Client: Which surface does this nanobody cover on Prp, the ribosomal processing cysteine protease from Eubacteriales?

Target: MLTARFKLDRQDRVVSFHLDGHAGTAVKGENIICAAASAIAQTAIGSLQDIARIEPDYQAEDGLIRCQVLYNSEDRDQLIQAASLMGSVRIGCMQLEDSYGSQYITCIDER

Starting nanobody: DVQLQASGGGSVQAGGSLRLSCVASQNISRFFAVGWYRQVPGSQRERVALILLGIPKYAGSVEGRFTISRDNAKNSIYLQMNNLKPEDSAVYYCRARGGYEYWGQGTQVTVSS

Computed backbone of the complex, before any changes:
Amino acid sequence: MLTARFKLDRQDRVVSFHLDGHAGTAVKGENIICAAASAIAQTAIGSLQDIARIEPDYQAEDGLIRCQVLYNSEDRDQLIQAASLMGSVRIGCMQLEDSYGSQYITCIDER
Amino acid sequence: DVQLQASGGGSVQAGGSLRLSCVASQNISRFFAVGWYRQVPGSQRERVALILLGIPKYAGSVEGRFTISRDNAKNSIYLQMNNLKPEDSAVYYCRARGGYEYWGQGTQVTVSS
Repeated sequence: MLTARFKLDRQDRVVSFHLDGHAGTAVKGENIICAAASAIAQTAIGSLQDIARIEPDYQAEDGLIRCQVLYNSEDRDQLIQAASLMGSVRIGCMQLEDSYGSQYITCIDER
Repeated sequence: DVQLQASGGGSVQAGGSLRLSCVASQNISRFFAVGWYRQVPGSQRERVALILLGIPKYAGSVEGRFTISRDNAKNSIYLQMNNLKPEDSAVYYCRARGGYEYWGQGTQVTVSS
């Protein structure tokens, strides 16, 4: 089972996400879901770097992807881009949860 | 901030049909998933039918008998239930999910032998 945790600020922007597959080891079909969630997260990280021009604090390794953005830019366009990219990970993971079921991927919002 | 109002429930004999409706207070096109769930007392709520990104999905127990649809112009989600069985008796709840999840108040379906 994959767990996707999202920390939201007061403006409902995703400040950080944490994808952890350790709790779901040995489940058949989990590799496909982990690959899908990884692609969503890594696309967002790359887009933060190449489109928004923001370097996130991130770590990506087997069974773990985490990413955090501080939203401290004075450029309004960068802030909107970063919020949209971080938010797309949450939406994508929620769509995976509805597609495959909570026994394969669970999304948790935190404040 | 989104309200869902379910209706169309009632009592029907086995083999009959009912059509459930769910009207949303806002444009339903913004939700990536809309669907119907049901619950009998003492049991967990179970998925009956779902439209996920335009693709309908059904529980095995209702496939071929129930049809989910949506009408974005009327902000409405429907469940056509044919060939009803006593096992289909439950409170039926509509659901809409985007960034947040919203539930209707439920509508009772009772199927007698």

Consultant: Mostly one helix, running from the target's R90 past I91, M94 and Q95 to acidic E97 and D98 and then S99, plus the loop at D12. Both chains are numbered sequentially, without an antibody scheme. Every structure and binding change here is computed, not measured. Each mutant is compared with the reference, the best design so far.

Client: What does L52S do in the binder's CDR2?

Consultant: Computed binding goes down sharply, with no reliable pose. Leucine rests against the target's D98 and S99, and serine is probably too small and polar to replace it.

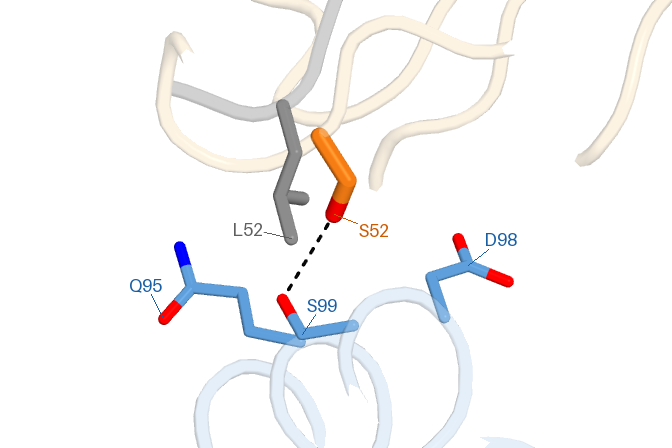
L52S beside the target's Q95, D98 and S99, with the old side chain gray, the new one orange and target residues blue. Each close-up shows one of several predicted models, with close polar atoms joined by dashes; a bond that most other predictions lack is treated as absent in the text.

Client: And nearby L50T?

Consultant: It is predicted to impair binding severely, leaving the pose uncertain. L50 only grazes the target's D98, so its contacts do not explain the loss.

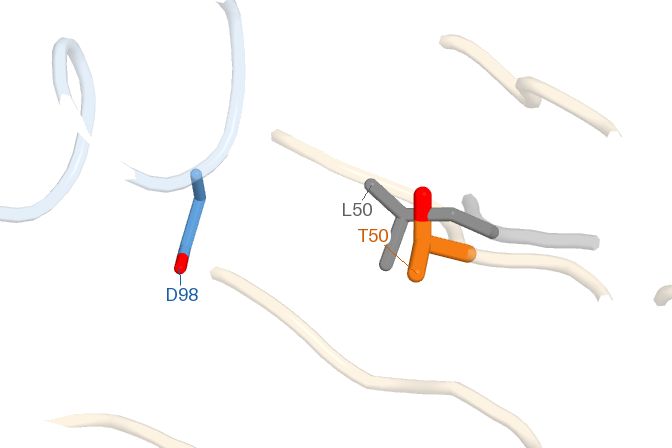
L50T near the target's D98.

Client: How about F32G in CDR1?

Consultant: It is a far poorer predicted binder, with no dependable placement. The ring lies on the target's I91, M94 and Q95, and glycine presumably leaves that largely hydrophobic patch uncovered.

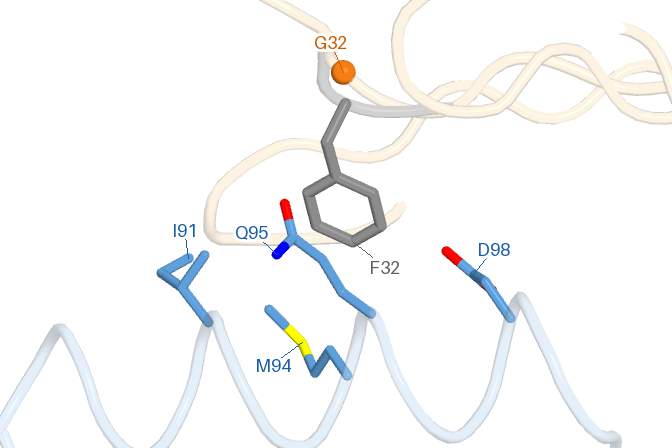
F32G with the target's I91, M94, Q95 and D98.

Client: R97Y, in CDR3?

Consultant: That is computed to be highly unfavorable, and the pose is unresolved. Arginine lies against the target's M94 and forms salt bridges with E97 and D98. Tyrosine lacks the charge for those, a likely cause.

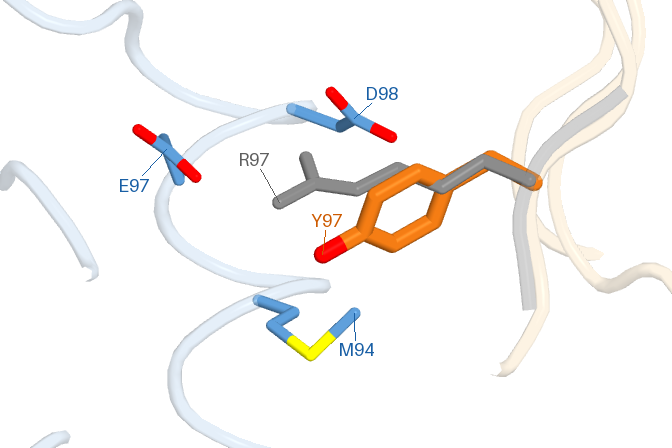
R97Y laid onto the reference pose, with the target's M94, E97 and D98.

Client: What about Y100G?

Consultant: It is predicted to be strongly deleterious, without a trustworthy pose. Tyrosine hydrogen-bonds to the target's D12 and R111. Glycine removes the whole side chain and may also loosen CDR3.

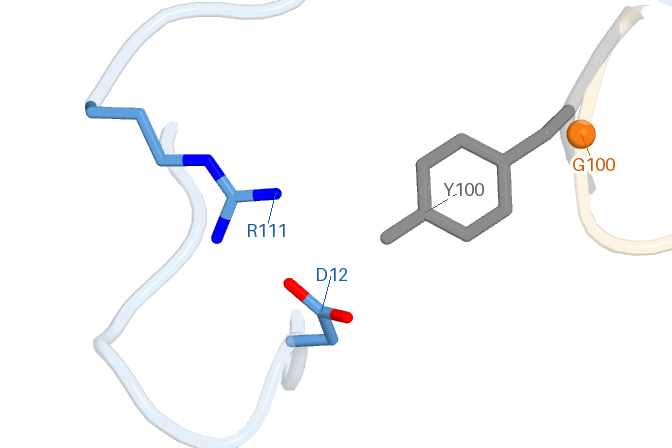
Y100G laid onto the reference pose, with the target's D12 and R111.

Client: And F32Y?

Consultant: Computed binding drops steeply, and no clear pose emerges. The only addition is a hydroxyl, which may suit the surface around the target's I91 and M94 poorly.

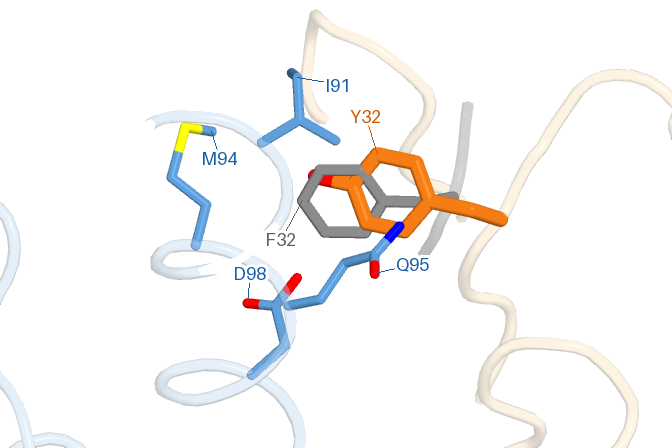
F32Y with the target's I91, M94, Q95 and D98.

Client: What happens with F32L/L52D?

Consultant: The pair is computed to be very unfavorable, with placement in doubt. The binder loses its ring on the target's helix and gains a negative charge near the target's D98. Either could be responsible.

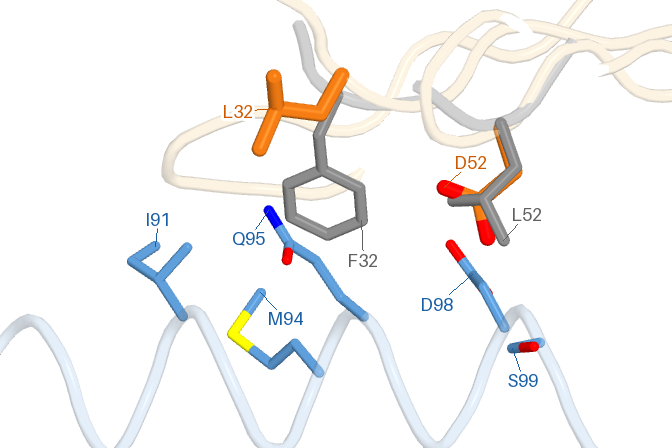
F32L/L52D laid onto the reference pose, with the target's I91, M94, Q95, D98 and S99.

Client: How does R97W fare?

Consultant: It is a much poorer predicted binder, lacking a convincing pose. Tryptophan offers surface for the target's M94, but bulk apparently cannot replace the salt bridges to E97 and D98.

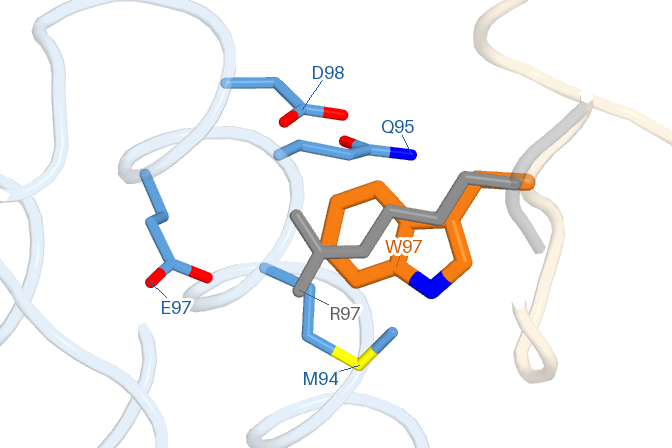
R97W laid onto the reference pose, with the target's M94, Q95, E97 and D98.

Client: And R95H, also in CDR3?

Consultant: It is predicted to impair binding greatly, and the pose is unreliable. Histidine is shorter and mostly uncharged, so it probably cannot sustain arginine's salt bridge to the target's D98.

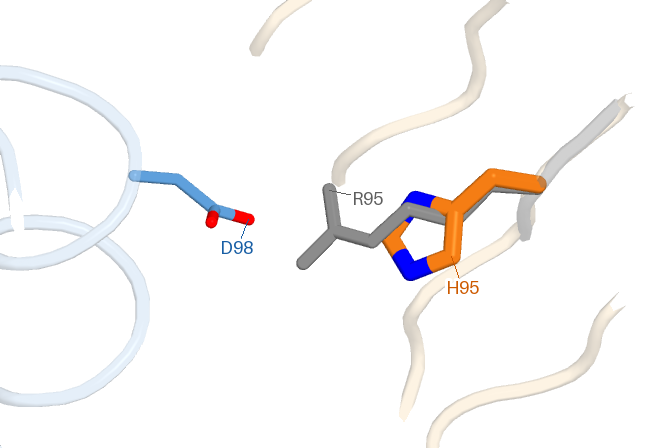
R95H laid onto the reference pose, with the target's D98.

Client: What of R97Y/G98M?

Consultant: Computed binding falls a long way, with no settled pose. The binder's G98 only brushes the target's I91 and M94. Methionine there does not rescue R97Y, and its own effect is unknown.

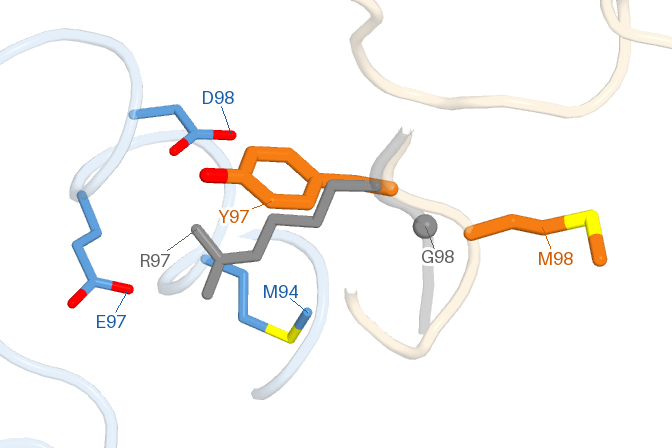
R97Y/G98M laid onto the reference pose, with the target's M94, E97 and D98.

Client: What does G99S do in CDR3?

Consultant: Computed binding goes up, and this mutant becomes the reference. Both residues make a backbone hydrogen bond to the target's R90, so that contact does not explain the gain. Replacing glycine may steady the loop.

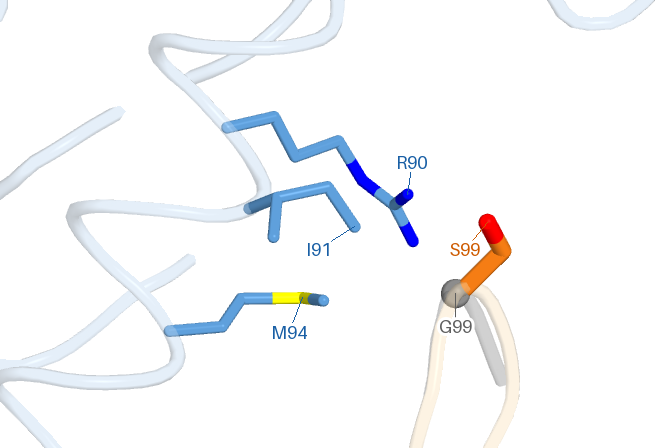
G99S with the target's R90, I91 and M94.

Client: From there, R97D/S99Y?

Consultant: It is predicted to be severely deleterious, with an uncertain pose. In this reference, R97 also hydrogen-bonds to the backbone of the target's M94. Aspartate would lose that and face acidic E97 and D98 with a like charge, though this pair cannot separate the two edits.

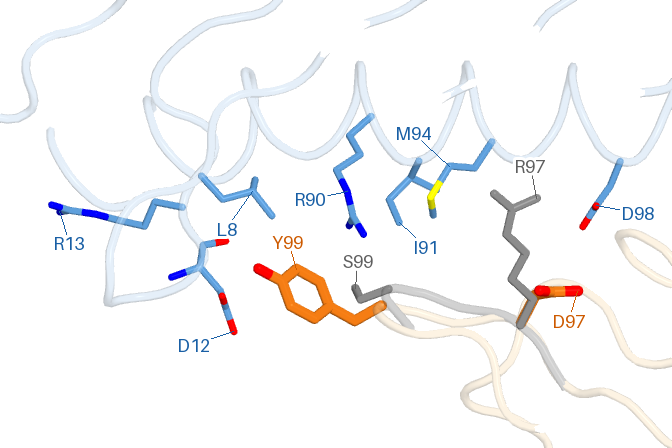
R97D/S99Y laid onto the reference pose, with the target's L8, D12, R13, R90, I91, M94 and D98.

Client: And F32L/R97W?

Consultant: That is a far poorer predicted binder, with no credible placement. It replaces two side chains lying on the target's M94 and removes arginine's charge. R97W already lowers computed binding alone, so the share of F32L is unclear.

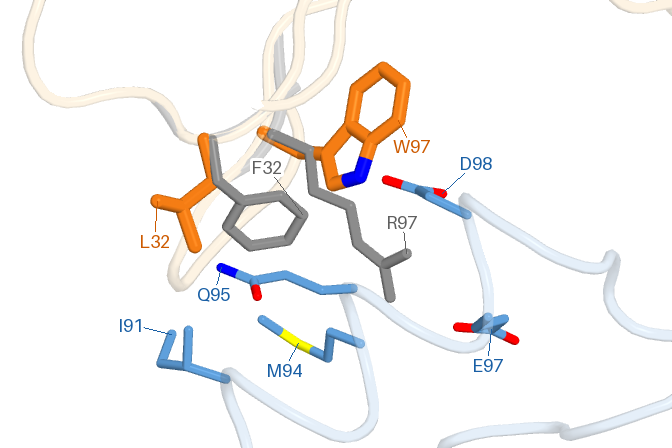
F32L/R97W laid onto the reference pose, with the target's I91, M94, Q95, E97 and D98.

Client: How about L53F/Y100G?

Consultant: Computed binding goes down heavily, and the pose is doubtful. L53, in CDR2, sits against the target's Q95, while Y100 hydrogen-bonds to its D12. Given the earlier Y100G result, the phenylalanine need not be to blame.

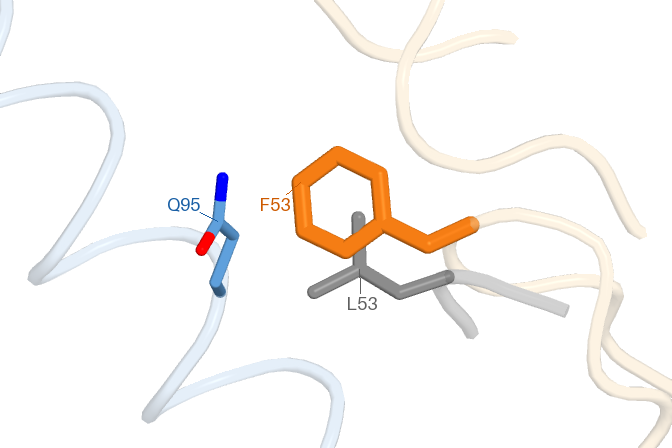
The L53F edit beside the target's Q95.

Client: What about L52I/Y100F?

Consultant: It is predicted to improve binding, and both edits join G99S in the reference. Isoleucine touches the target's Q95, D98 and S99 only lightly, and phenylalanine rests against D12 instead of hydrogen-bonding. The binder's K57 gains a hydrogen bond to the backbone of the target's S99, while R97 loses its bond to the M94 backbone. Neither edit can be credited alone, but the ring at 100 seems to matter more than the hydroxyl.

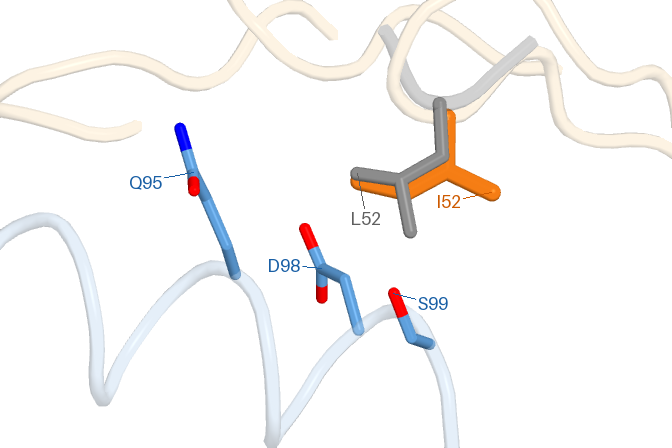
The L52I edit with the target's Q95, D98 and S99.

Client: And F32Y on this reference?

Consultant: It is computed to be strongly unfavorable. Tyrosine lies on the target's M94, Q95 and D98 and hydrogen-bonds to D98, and the binder's I52 settles closer to Q95 and D98. But the ring loses the target's I91, suggesting that this hydrophobic contact outweighs the additions.

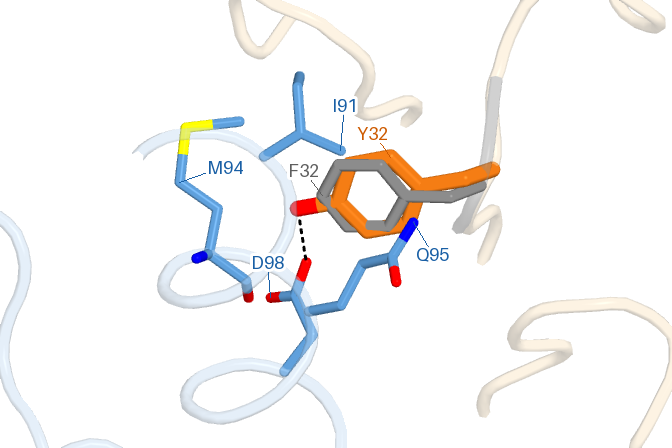
F32Y with the target's I91, M94, Q95 and D98.

Client: What does A33H do in CDR1?

Consultant: It is predicted to impair binding badly, leaving no firm pose. Alanine has only a glancing contact with the target's D98. Histidine may crowd the side chains gathered there.

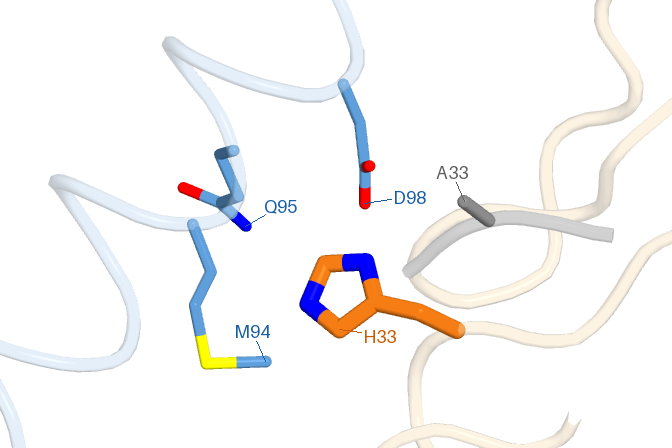
A33H with the target's M94, Q95 and D98.

Client: And F32L/L53A?

Consultant: Computed binding drops sharply, and placement is unclear. Both binder side chains lie against the target's Q95, and F32 also covers I91 and M94. Shrinking them probably thins the packing, in unknown shares.

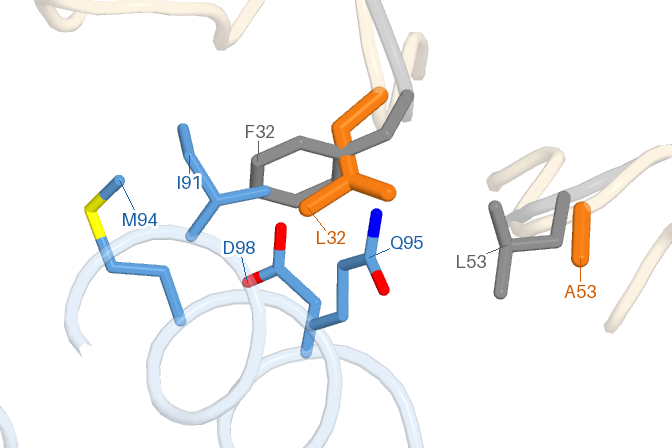
F32L/L53A laid onto the reference pose, with the target's I91, M94, Q95 and D98.

Client: How does the binder's S99Y fare alone?

Consultant: It is predicted to be beneficial and becomes the reference. Tyrosine keeps the backbone hydrogen bond to the target's R90, adds packing on D12, R90 and I91, and hydrogen-bonds to the D12 backbone. Linking helix and loop plausibly explains the gain, and the result points to R97D as the liability in the earlier pair.

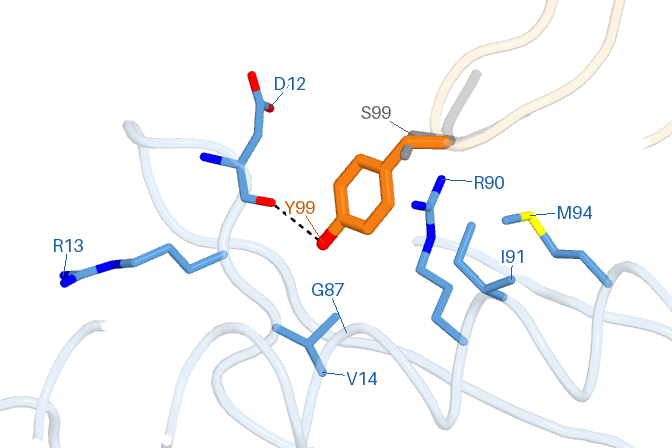
S99Y with the target's D12, R13, V14, G87, R90, I91 and M94.

Client: Which design is best overall?

Consultant: The one carrying L52I/G99Y/Y100F relative to the start. It is a far better predicted binder, with a confidently modelled interface.

Final nanobody: DVQLQASGGGSVQAGGSLRLSCVASQNISRFFAVGWYRQVPGSQRERVALIILGIPKYAGSVEGRFTISRDNAKNSIYLQMNNLKPEDSAVYYCRARGYFEYWGQGTQVTVSS

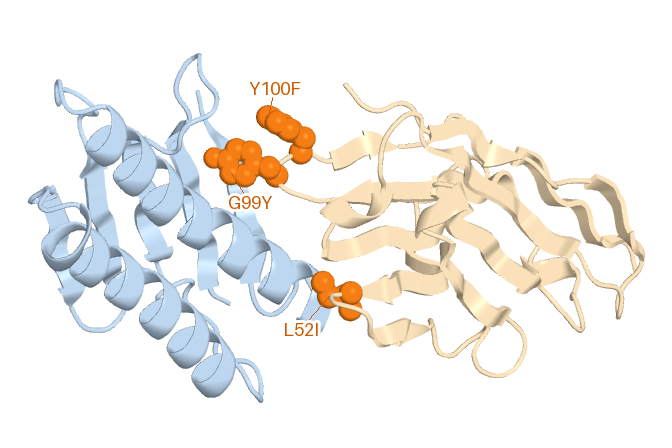
The final complex, with the target pale blue, the binder pale orange and side chains that differ from the start as orange spheres.

Client: What does this target want from a binder?

Consultant: The predictions favor arginines at binder positions 95 and 97, facing the target's acidic E97 and D98, and phenylalanine at 32, covering its I91, M94 and Q95. In CDR2 they favor aliphatic side chains along the helix: L50, I52 and L53. The binder's R47 and K57 add hydrogen bonds to the target's backbone. Toward the target's D12, they favor tyrosine at binder position 99 and an aromatic ring at 100.

They disfavor replacing either arginine, stripping a ring to glycine, adding a hydroxyl at 32, putting histidine at 33, and placing small polar residues at 50 or 52. Most of those mutants lack a reliable pose, so the reasons remain inferences.